# An antibody Fv against an archaeal helix-turn-helix protein

A tyrosine projecting from a helix was the most distinctive residue of this site, offering both a ring to pack against and a hydroxyl for hydrogen bonding. It belonged to the target, a helix-turn-helix type 11 domain-containing protein from Archaea. All structures and binding outcomes described here were predicted by computation, and none was measured in an assay.

Target sequence: MGFENLSKLERQLYEYIKRNDFVTTPWSTARAAQHLGVSREEVYKALAKLTKEIRDNIWIFYHDGALRVVAE

Starting Fv: VH: QVQLVQSGAEVKKPGASVKVSCKASGYDFSLSSMHWVRQAPGQGLEWMGYIFPIFELRNYHQNFKDRVTMTRDTSISTAYMELSRLRSDDTAVYYCARVQSDDDDEKGLSPWGQGTTVTVSS VL: DIVMSQSPSSLSASVGDRVTITCKSSQSIYSSFFKKNLLAWYQQKPGKSPKLLIYWASNRASGVPDRFSGSGSGTDFTLTISSLQPEDFATYYCQQYYNGETFGQGTKLEIK

Folding the sequences together gives this model.
């Protein structure tokens, strides 16, 4: 349960999202992968893990044809 | 090859529910949104909603929001659409369709399932 | 909802003809973030599932013949079949995926 169950990559992803406004700027899995030095698939899986482990702290939705992601 | 195979035809009475399945193969089921679209006899295509399996993210068209539930079982790569409180005007062919995408850029719906005919009659 | 209006509702044409179908959206479906018009075209033959022809307004899907092309921007879009073949007799739908999803009402193409 919670943040203590997150890997280093998953924590890095959470902090990346938290530091950025991915509501106004569309989410880009490719940009996140480049920033973190991992594959796009690894980013998708990490993001899904965040939505399960810290579901009250991550929100994902579509707006204007793009994913938007919020970390609290 | 990417394939979507839907469950067989259903005949229902008004007031009942129907649950249509859509089994996916040939791609990572969890990583692409699955849309549901229906077509009444002689009519055009009507978008019902989608589910993004890995996130359990759902979005339903307002016309169906109170009666539709979209779910999935990732262990068998299968999406489900359940429509409750059926009316005669819910008679239609129901399709599942996968969002085709590169990275985050959506390329429309491809492929589509073969369709499931649902007939609602008294 | 963004309304998608197709024109004409139906048309008849001969093999070899150039056919044009238009689709208008009630508001712009151009994404400034992705630099793309979020518009697709589908072909549906009687008794069959729809088949994706065009995405991003002008990109042909895999396996779609060169005679199919899409154009347009903002609110006005066109599907063109440059030399109509017997197998092109079908109903065609445009679809926006900018805000929600909306299909046009369809254009039935009959071969004379």
């Amino acid at each position: 349960m919670g943040f203590e169950n997150l890997s280093k990559l998953e924590r890095q992803l959470y902090e990346y999202i938290k530091r950025n406004d991915f509501v106004t700027t569309p989410w880009s899995t490719a940009r996140a992968a480049q920033h973190l030095g991992v594959s796009r698939e690894e980013v998708y899986k990490a993001l899904a893990k965040l939505t399960k482990e810290i579901r009250d702290n991550i929100w994902i939705f579509y707006h204007d044809g793009a994913l938007r992601v919020v970390a609290e | 090859q990417v394939q979507l195979v839907q469950s067989g035809a259903e005949v229902k009475k008004p007031g009942a529910s129907v649950k249509v399945s859509c089994k996916a193969s040939g791609y990572d089921f969890s990583l692409s949104s699955m849309h549901w679209v229906r077509q009444a006899p002689g009519q055009g295509l009507e978008w019902m909603g989608y589910i993004f399996p890995i996130f359990e993210l759902r979005n339903y068209h307002q016309n169906f929001k109170d009666r539709v539930t979209m779910t999935r079982d990732t262990s068998i790569s299968t999406a489900y659409m359940e429509l409750s409180r059926l009316r005669s005007d819910d008679t239609a062919v129901y399709y599942c369709a996968r969002v085709q995408s590169d990275d985050d850029d959506e390329k429309g719906l491809s492929p589509w399932g073969q369709g499931t005919t649902v007939t609602v009659s008294s | 909802d963004i309304v998608m209006s197709q024109s004409p509702s139906s048309l008849s044409a001969s093999v070899g003809d150039r056919v044009t179908i238009t689709c208008k959206s009630s508001q712009s479906i151009y994404s400034s973030f992705f630099k793309k018009n979020l518009l697709a075209w589908y072909q549906q033959k009687p008794g069959k599932s729809p088949k994706l022809l065009i995405y991003w307004a002008s990109n042909r899907a895999s396996g779609v013949p060169d005679r199919f092309s899409g154009s347009g921007s903002g609110t006005d879009f066109t599907l063109t079949i440059s030399s109509l073949q017997p197998e092109d007799f079908a109903t065609y739908y445009c679809q926006q995926y900018y805000n929600g999803e909306t299909f046009g009402q369809g254009t039935k193409l009959e071969i004379k």

Numbering runs sequentially along each chain, without an antibody numbering scheme. Binder residues are labelled heavy or light, and all others belong to the target. Each trial was compared with the parent sequence, meaning the best design up to that point.

Trial 1. Heavy I54W/D103Q replaced a CDR-H2 isoleucine lying against the target's Lys45 and Ala48, and a CDR-H3 aspartate salt-bridged to Arg40. The variant ranked far lower. It could not be placed reliably on the target, so crowding by tryptophan and loss of the charge pair were only possible explanations.

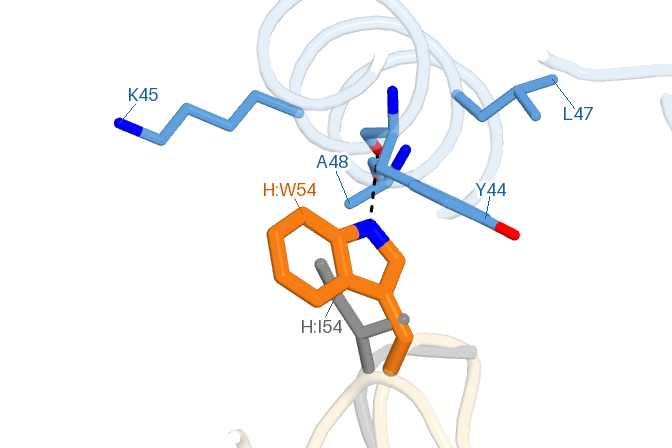
Heavy I54W near Tyr44, Lys45 and Ala48, with the old side chain gray, the new one orange and target residues blue. These views use one predicted model apiece and draw its polar contacts as dashes; the text follows the consensus of the predictions, so the two can differ.

Trial 2. Heavy I54Y changed the same helix contact, while light Y97I replaced a CDR-L3 tyrosine that grazed Gly65. This pair was far inferior by the score, and its binding geometry was uncertain. An aromatic ring may have been too bulky at heavy 54, although the light mutation could also have been responsible.

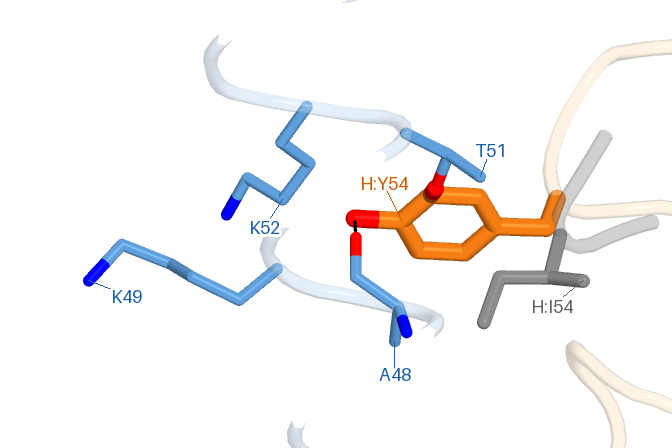
Heavy I54Y near target Ala48, Lys49 and Lys52, with the old binder superimposed on the new pose.

Trial 3. Heavy F52L/I54E altered two CDR-H2 residues, the phenylalanine just reaching Tyr62 and the isoleucine against Lys45 and Ala48. The design ranked far lower and gave no dependable complex. Glutamate might have paired with Lys45, but partly burying a carboxylate beside Ala48 could have cost more.

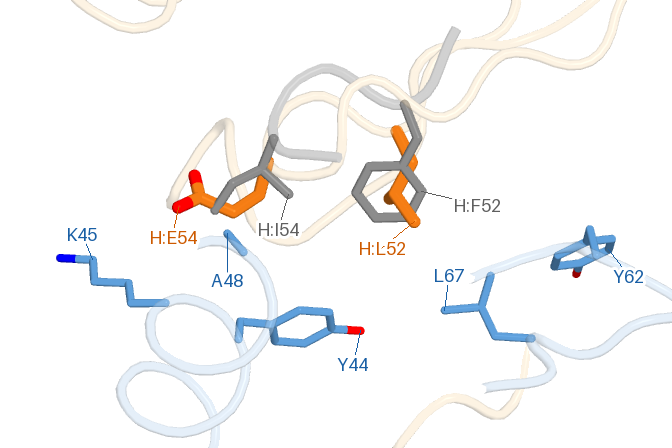
Heavy F52L/I54E with target Tyr44, Lys45, Ala48 and Tyr62.

Trial 4. Heavy L57Y/D103E exchanged a CDR-H2 leucine resting on the strand residues Ile60 and Tyr62, and lengthened the aspartate paired with Arg40. A much lower ranking followed, with no trustworthy model of the interface. Since charge was conserved, side-chain size or shape at either position was the likelier problem.

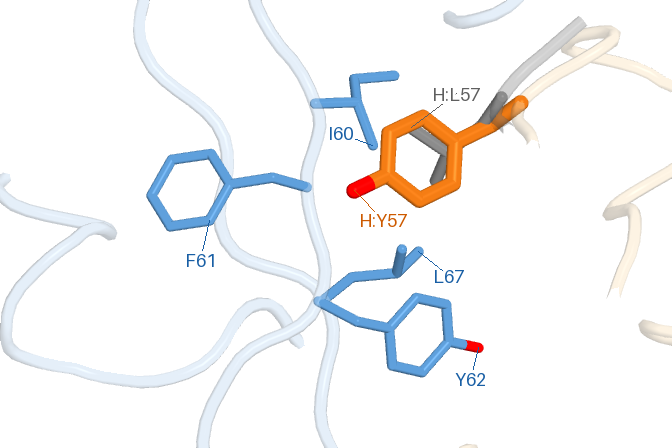
Heavy L57Y beside target Ile60, Phe61 and Tyr62.

Trial 5. Heavy D28N neutralized a CDR-H1 aspartate close to Glu41, and light F34Y added a hydroxyl to a CDR-L1 ring lying on Pro26 and Ala66. The variant ranked higher and became the parent sequence. Heavy Asn28 only brushed Glu41, light Tyr34 kept both contacts, and heavy Glu106 gained packing against Gly65. Relief of charge repulsion was a plausible cause, though neither mutation was tested alone.

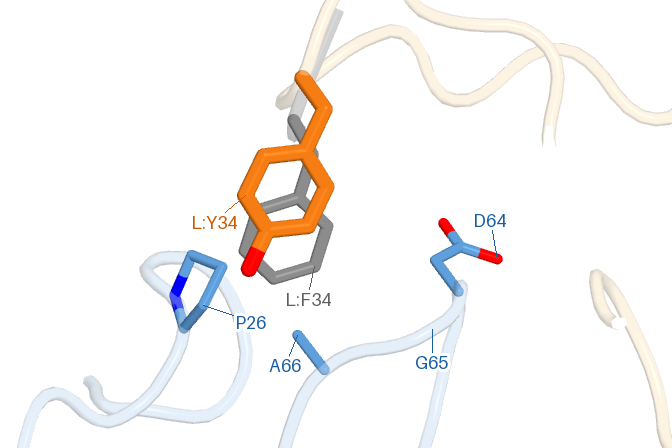
Light F34Y near target Pro26, Asp64 and Ala66, with the old binder superimposed on the new pose.

Trial 6. Heavy S33I/F55V replaced a CDR-H1 serine hydrogen-bonded to Tyr62 and a CDR-H2 phenylalanine seated among Tyr44, Leu47, Ala48 and Ile60. By the score, the result was far inferior. No reliable arrangement emerged. Valine may have been too short for that hydrophobic patch, or isoleucine too bulky beside Tyr62.

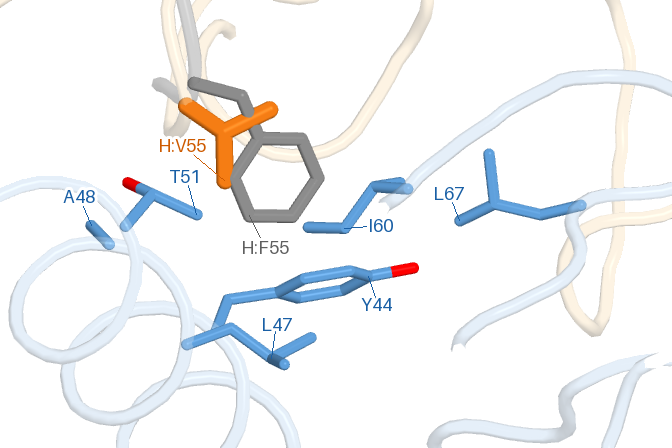
Heavy F55V among target Tyr44, Leu47, Ala48 and Ile60.

Trial 7. Heavy D105I replaced a CDR-H3 aspartate at the fringe of Gly65, and light F33L a CDR-L1 phenylalanine lying on Thr25 and Pro26. This design ranked far higher and was carried forward. Light Leu33 kept both contacts, while heavy Ile105 merely skimmed Gly65 and Ala66. Elsewhere, heavy Asp104 gained a hydrogen bond to Trp27, heavy Phe55 reached Leu67 and heavy Leu31 met Glu41, although heavy Leu57 left Ile60. Removing a charge from the very acidic CDR-H3 may have helped it settle, or the smaller light residue may have eased the fit.

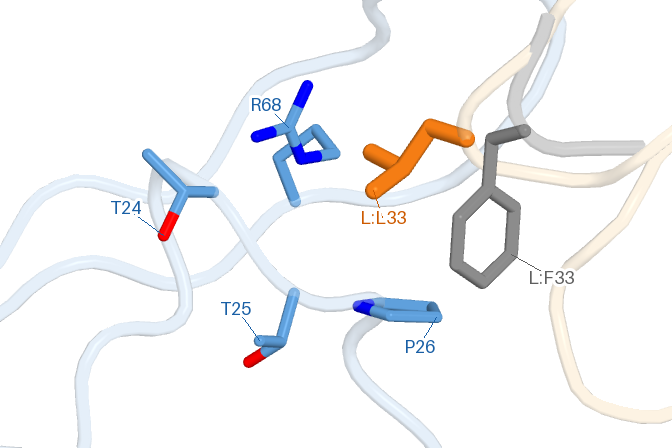
Light F33L beside target Thr24, Thr25 and Pro26.

Trial 8. Heavy D104H changed a CDR-H3 aspartate hydrogen-bonded to Trp27, Thr29, Tyr44 and, through its main chain, Leu67. With it came light L38R, at a CDR-L1 leucine touching Asp64. The pair ranked far lower. Histidine kept bonds to the Thr29 and Tyr44 side chains but lost those to Trp27 and the Thr29 and Leu67 backbones. New bonds from light Arg38 and light Ser31 to Asp64 apparently could not offset the damaged network.

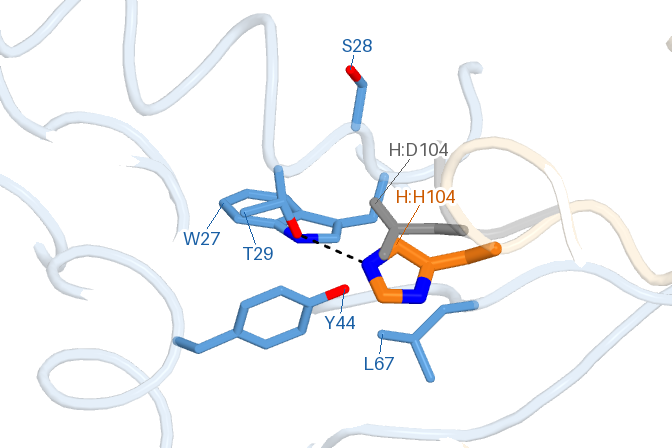
Heavy D104H with target Trp27, Thr29, Tyr44 and Leu67.

Trial 9. Heavy L31K/D103W replaced a CDR-H1 leucine against Glu41 and Tyr44, and an aspartate now bonded to Ser28 and the backbone of Thr29 and Ala30. The variant was far inferior by the score, and its placement was unresolved. The aspartate had looked suited to capping the start of a helix, a role tryptophan could hardly fill, but the lysine may also have hurt.

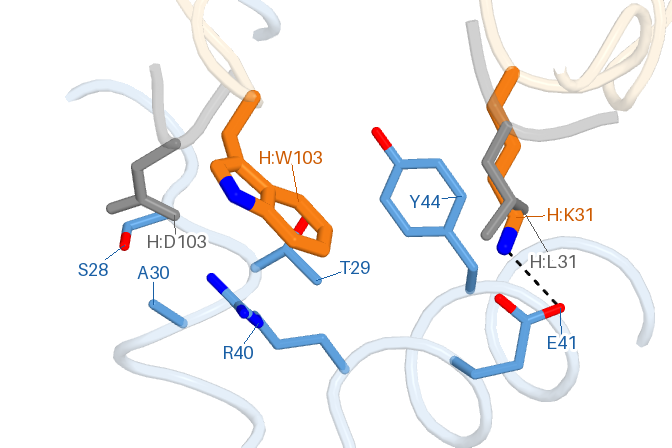
Heavy L31K/D103W near target Ser28, Thr29, Ala30, Glu41 and Tyr44.

Trial 10. Heavy L31Y and light L33I changed two leucines, the first touching Glu41 and Tyr44, the second Thr25 and Pro26. Together they ranked lower. The tyrosine kept both partners, but the isoleucine lost Thr25. Hydrogen bonds from heavy Asp103 to the Thr29 backbone and heavy Asp104 to Trp27 also disappeared, suggesting that altered packing had shifted CDR-H3.

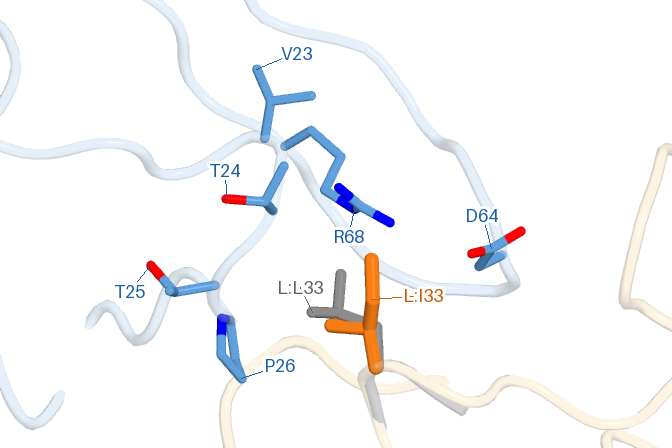
Light L33I beside target Thr24, Thr25 and Pro26.

Trial 11. Light L33T/Y34R replaced the leucine on Thr25 and Pro26 and the tyrosine on Pro26, Asp64 and Ala66. The outcome was inferior by the score. Threonine lost Thr25, while arginine bonded to the Trp27 backbone but sat near the like-charged Arg68. CDR-L3 gained backbone bonds, yet heavy Ser33 and heavy Asp104 lost their bonds to Tyr62 and Trp27, respectively. Thinner packing and repulsion may both have contributed.

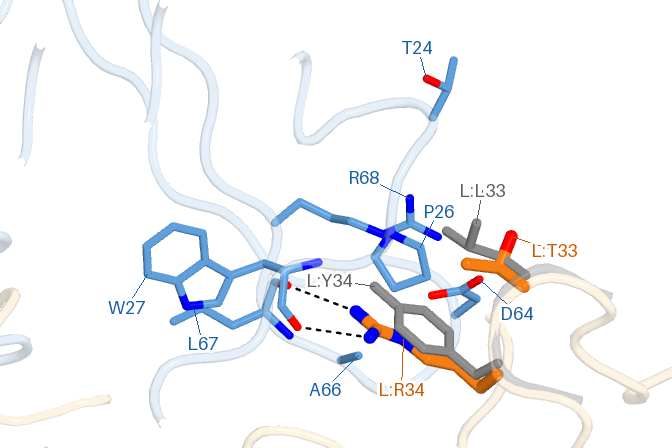
Light L33T/Y34R with target Pro26, Trp27, Ala66 and Arg68.

Trial 12. Heavy F52I/D104Y removed a ring resting on Tyr62 and the aspartate linking Trp27, Thr29, Tyr44 and Leu67. The design ranked far below the parent sequence. Its model was too uncertain to assign contacts, but tyrosine, like histidine, probably could not reproduce the bonds of a compact carboxylate.

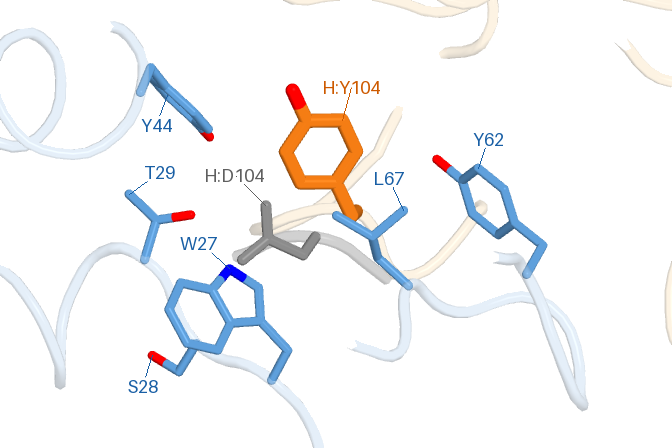
Heavy D104Y among target Trp27, Thr29, Tyr44 and Leu67.

Trial 13. Heavy L31Y/D103L changed the leucine on Glu41 and Tyr44 and the aspartate bonded to Ser28, Thr29 and Ala30. It proved far inferior by the score. The tyrosine added contact with Lys45, but heavy Leu103 only grazed Trp27 and Ala30, and heavy Asp104 lost its bonds to Trp27 and Leu67. Heavy L31Y had accompanied a smaller drop in trial 10, which pointed toward the missing aspartate.

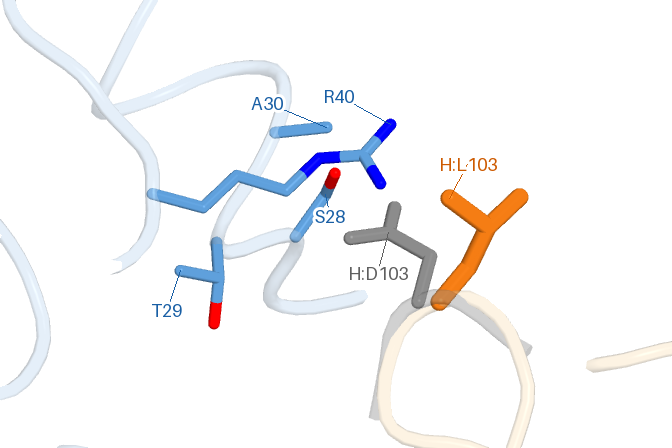
Heavy D103L near target Ser28, Thr29, Ala30 and Arg40.

Trial 14. Heavy F52Y/D103V added a hydroxyl to the ring on Tyr62 and replaced the aspartate holding Ser28, Thr29 and Ala30. This combination ranked far lower. The ring stayed on Tyr62, whereas valine made only a glancing contact with Tyr44. Heavy Ser33 and heavy Asp104 each lost a hydrogen bond too. Valine's inability to accept hydrogen bonds was a likely factor.

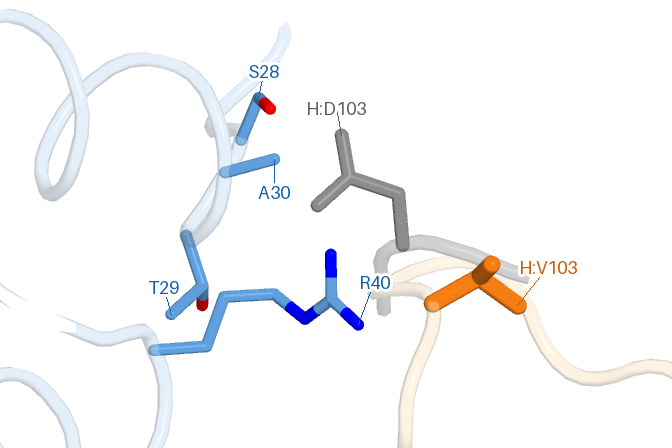
Heavy D103V with target Ser28, Thr29, Ala30 and Arg40.

Trial 15. Heavy D103L removed the same aspartate, alongside light S31R at a CDR-L1 serine just within reach of Asp64. The parent sequence was far superior by the score. Arginine bonded to the Asp64 backbone and heavy Asn28 to Glu41, but the leucine retained only packing against Ala30. Polar contacts gained elsewhere seemed a poor substitute for those of heavy Asp103.

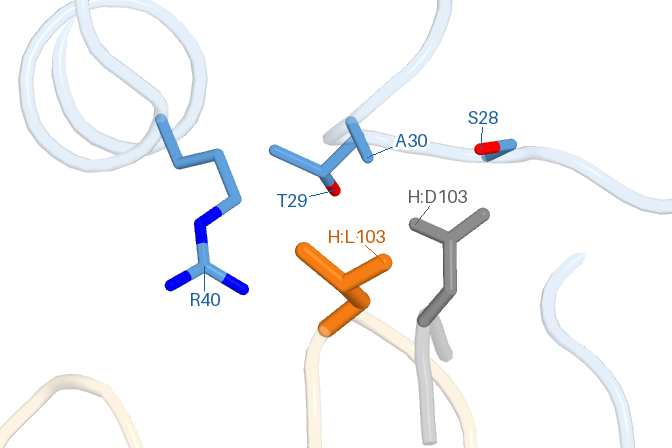
Heavy D103L beside target Ser28, Thr29 and Ala30.

Trial 16. Heavy S33P/F55L replaced the serine bonded to Tyr62 and the phenylalanine among Tyr44, Leu47, Ala48, Ile60 and Leu67. The variant ranked higher and took over as the parent sequence. Proline lay against Tyr62, and leucine kept every partner except Ile60. Heavy Phe52 also reached Tyr44, and light Ser31 bonded to Asp64. Compared with trial 6, leucine may have supplied reach that valine lacked, and proline may have fitted where isoleucine did not.

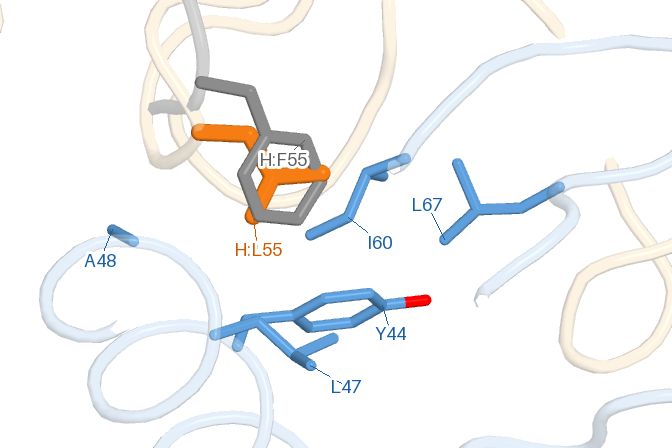
Heavy F55L among target Tyr44, Leu47, Ala48, Ile60 and Leu67.

Trial 17. Heavy F52M changed the ring touching Tyr44 and Tyr62, and light L38T the leucine against Asp64 and Gly65. The ranking was essentially unchanged, so the parent sequence stayed. Methionine kept only Tyr44 and threonine made little contact. Light Tyr97 gained packing on Gly65, while light Tyr98 lost a bond to Asp64. The contacts did not explain why these losses were tolerated.

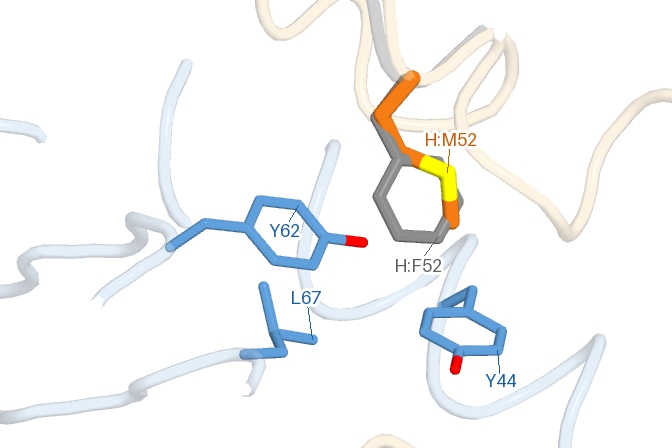
Heavy F52M near target Tyr44, Tyr62 and Leu67.

Trial 18. Heavy L57F enlarged the leucine on Ile60 and Tyr62, and light S31A removed the hydroxyl bonded to Asp64. The pair ranked far lower. Phenylalanine held only Ile60, and alanine scarcely reached Asp64. Heavy Leu55 also lost Leu47, and light Tyr34 lost Asp64 and Arg68. As in trial 4, a ring at heavy 57 may have fitted poorly, though the missing hydrogen bond could have mattered as much.

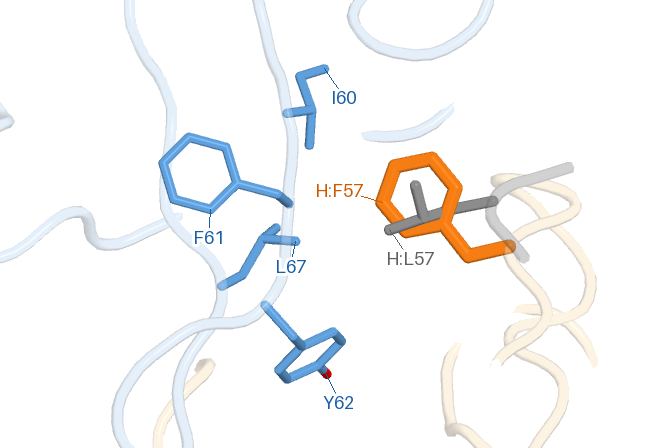
Heavy L57F beside target Ile60, Phe61 and Tyr62.

The best design was that of trial 16, which carried heavy D28N/S33P/F55L/D105I and light F33L/F34Y. It ranked far higher than the start, and its interface was predicted with confidence.

Final Fv: VH: QVQLVQSGAEVKKPGASVKVSCKASGYNFSLSPMHWVRQAPGQGLEWMGYIFPILELRNYHQNFKDRVTMTRDTSISTAYMELSRLRSDDTAVYYCARVQSDDDIEKGLSPWGQGTTVTVSS VL: DIVMSQSPSSLSASVGDRVTITCKSSQSIYSSLYKKNLLAWYQQKPGKSPKLLIYWASNRASGVPDRFSGSGSGTDFTLTISSLQPEDFATYYCQQYYNGETFGQGTKLEIK

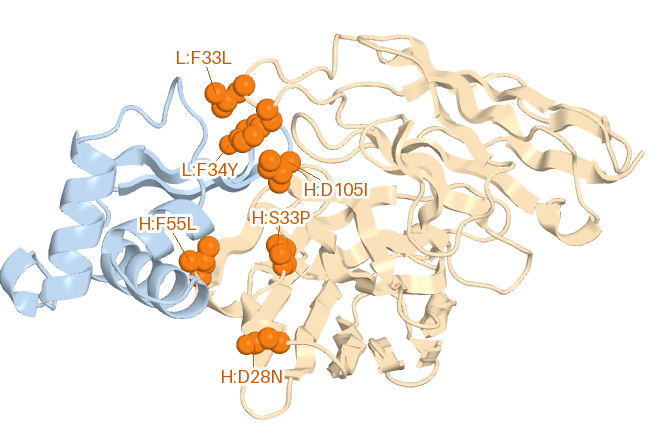
The final complex, with the target pale blue, the binder pale orange and side chains that differ from the start as orange spheres.

The predictions favored two aspartates at the core of the CDR-H3 contact. Heavy Asp103 engaged Ser28, Arg40 and the backbone of Thr29 and Ala30, while heavy Asp104 linked Trp27, Thr29, Tyr44 and Leu67. Every variant that replaced either ranked far lower, although each also carried a second mutation.

Beside this polar anchor, the models favored medium-sized aliphatic residues, with heavy Ile54 and heavy Leu55 on the Tyr44 helix and heavy Leu57 on Ile60 and Tyr62. Heavy Pro33, heavy Tyr50 and heavy Phe52 also surrounded Tyr62, and methionine appeared tolerable at heavy 52. Light Leu33 and light Tyr34 covered Pro26, while light Ser31, light Tyr97 and light Tyr98 hydrogen-bonded to the Asp64 and Gly65 turn.

Higher predicted binding also went with neutral residues at heavy 28 and heavy 105. So far as paired mutations could show, the things to avoid were aromatic rings at heavy 54 or heavy 57, an acid at heavy 54, a side chain as short as valine at heavy 55, and like charges near the target's Glu41 or Arg68.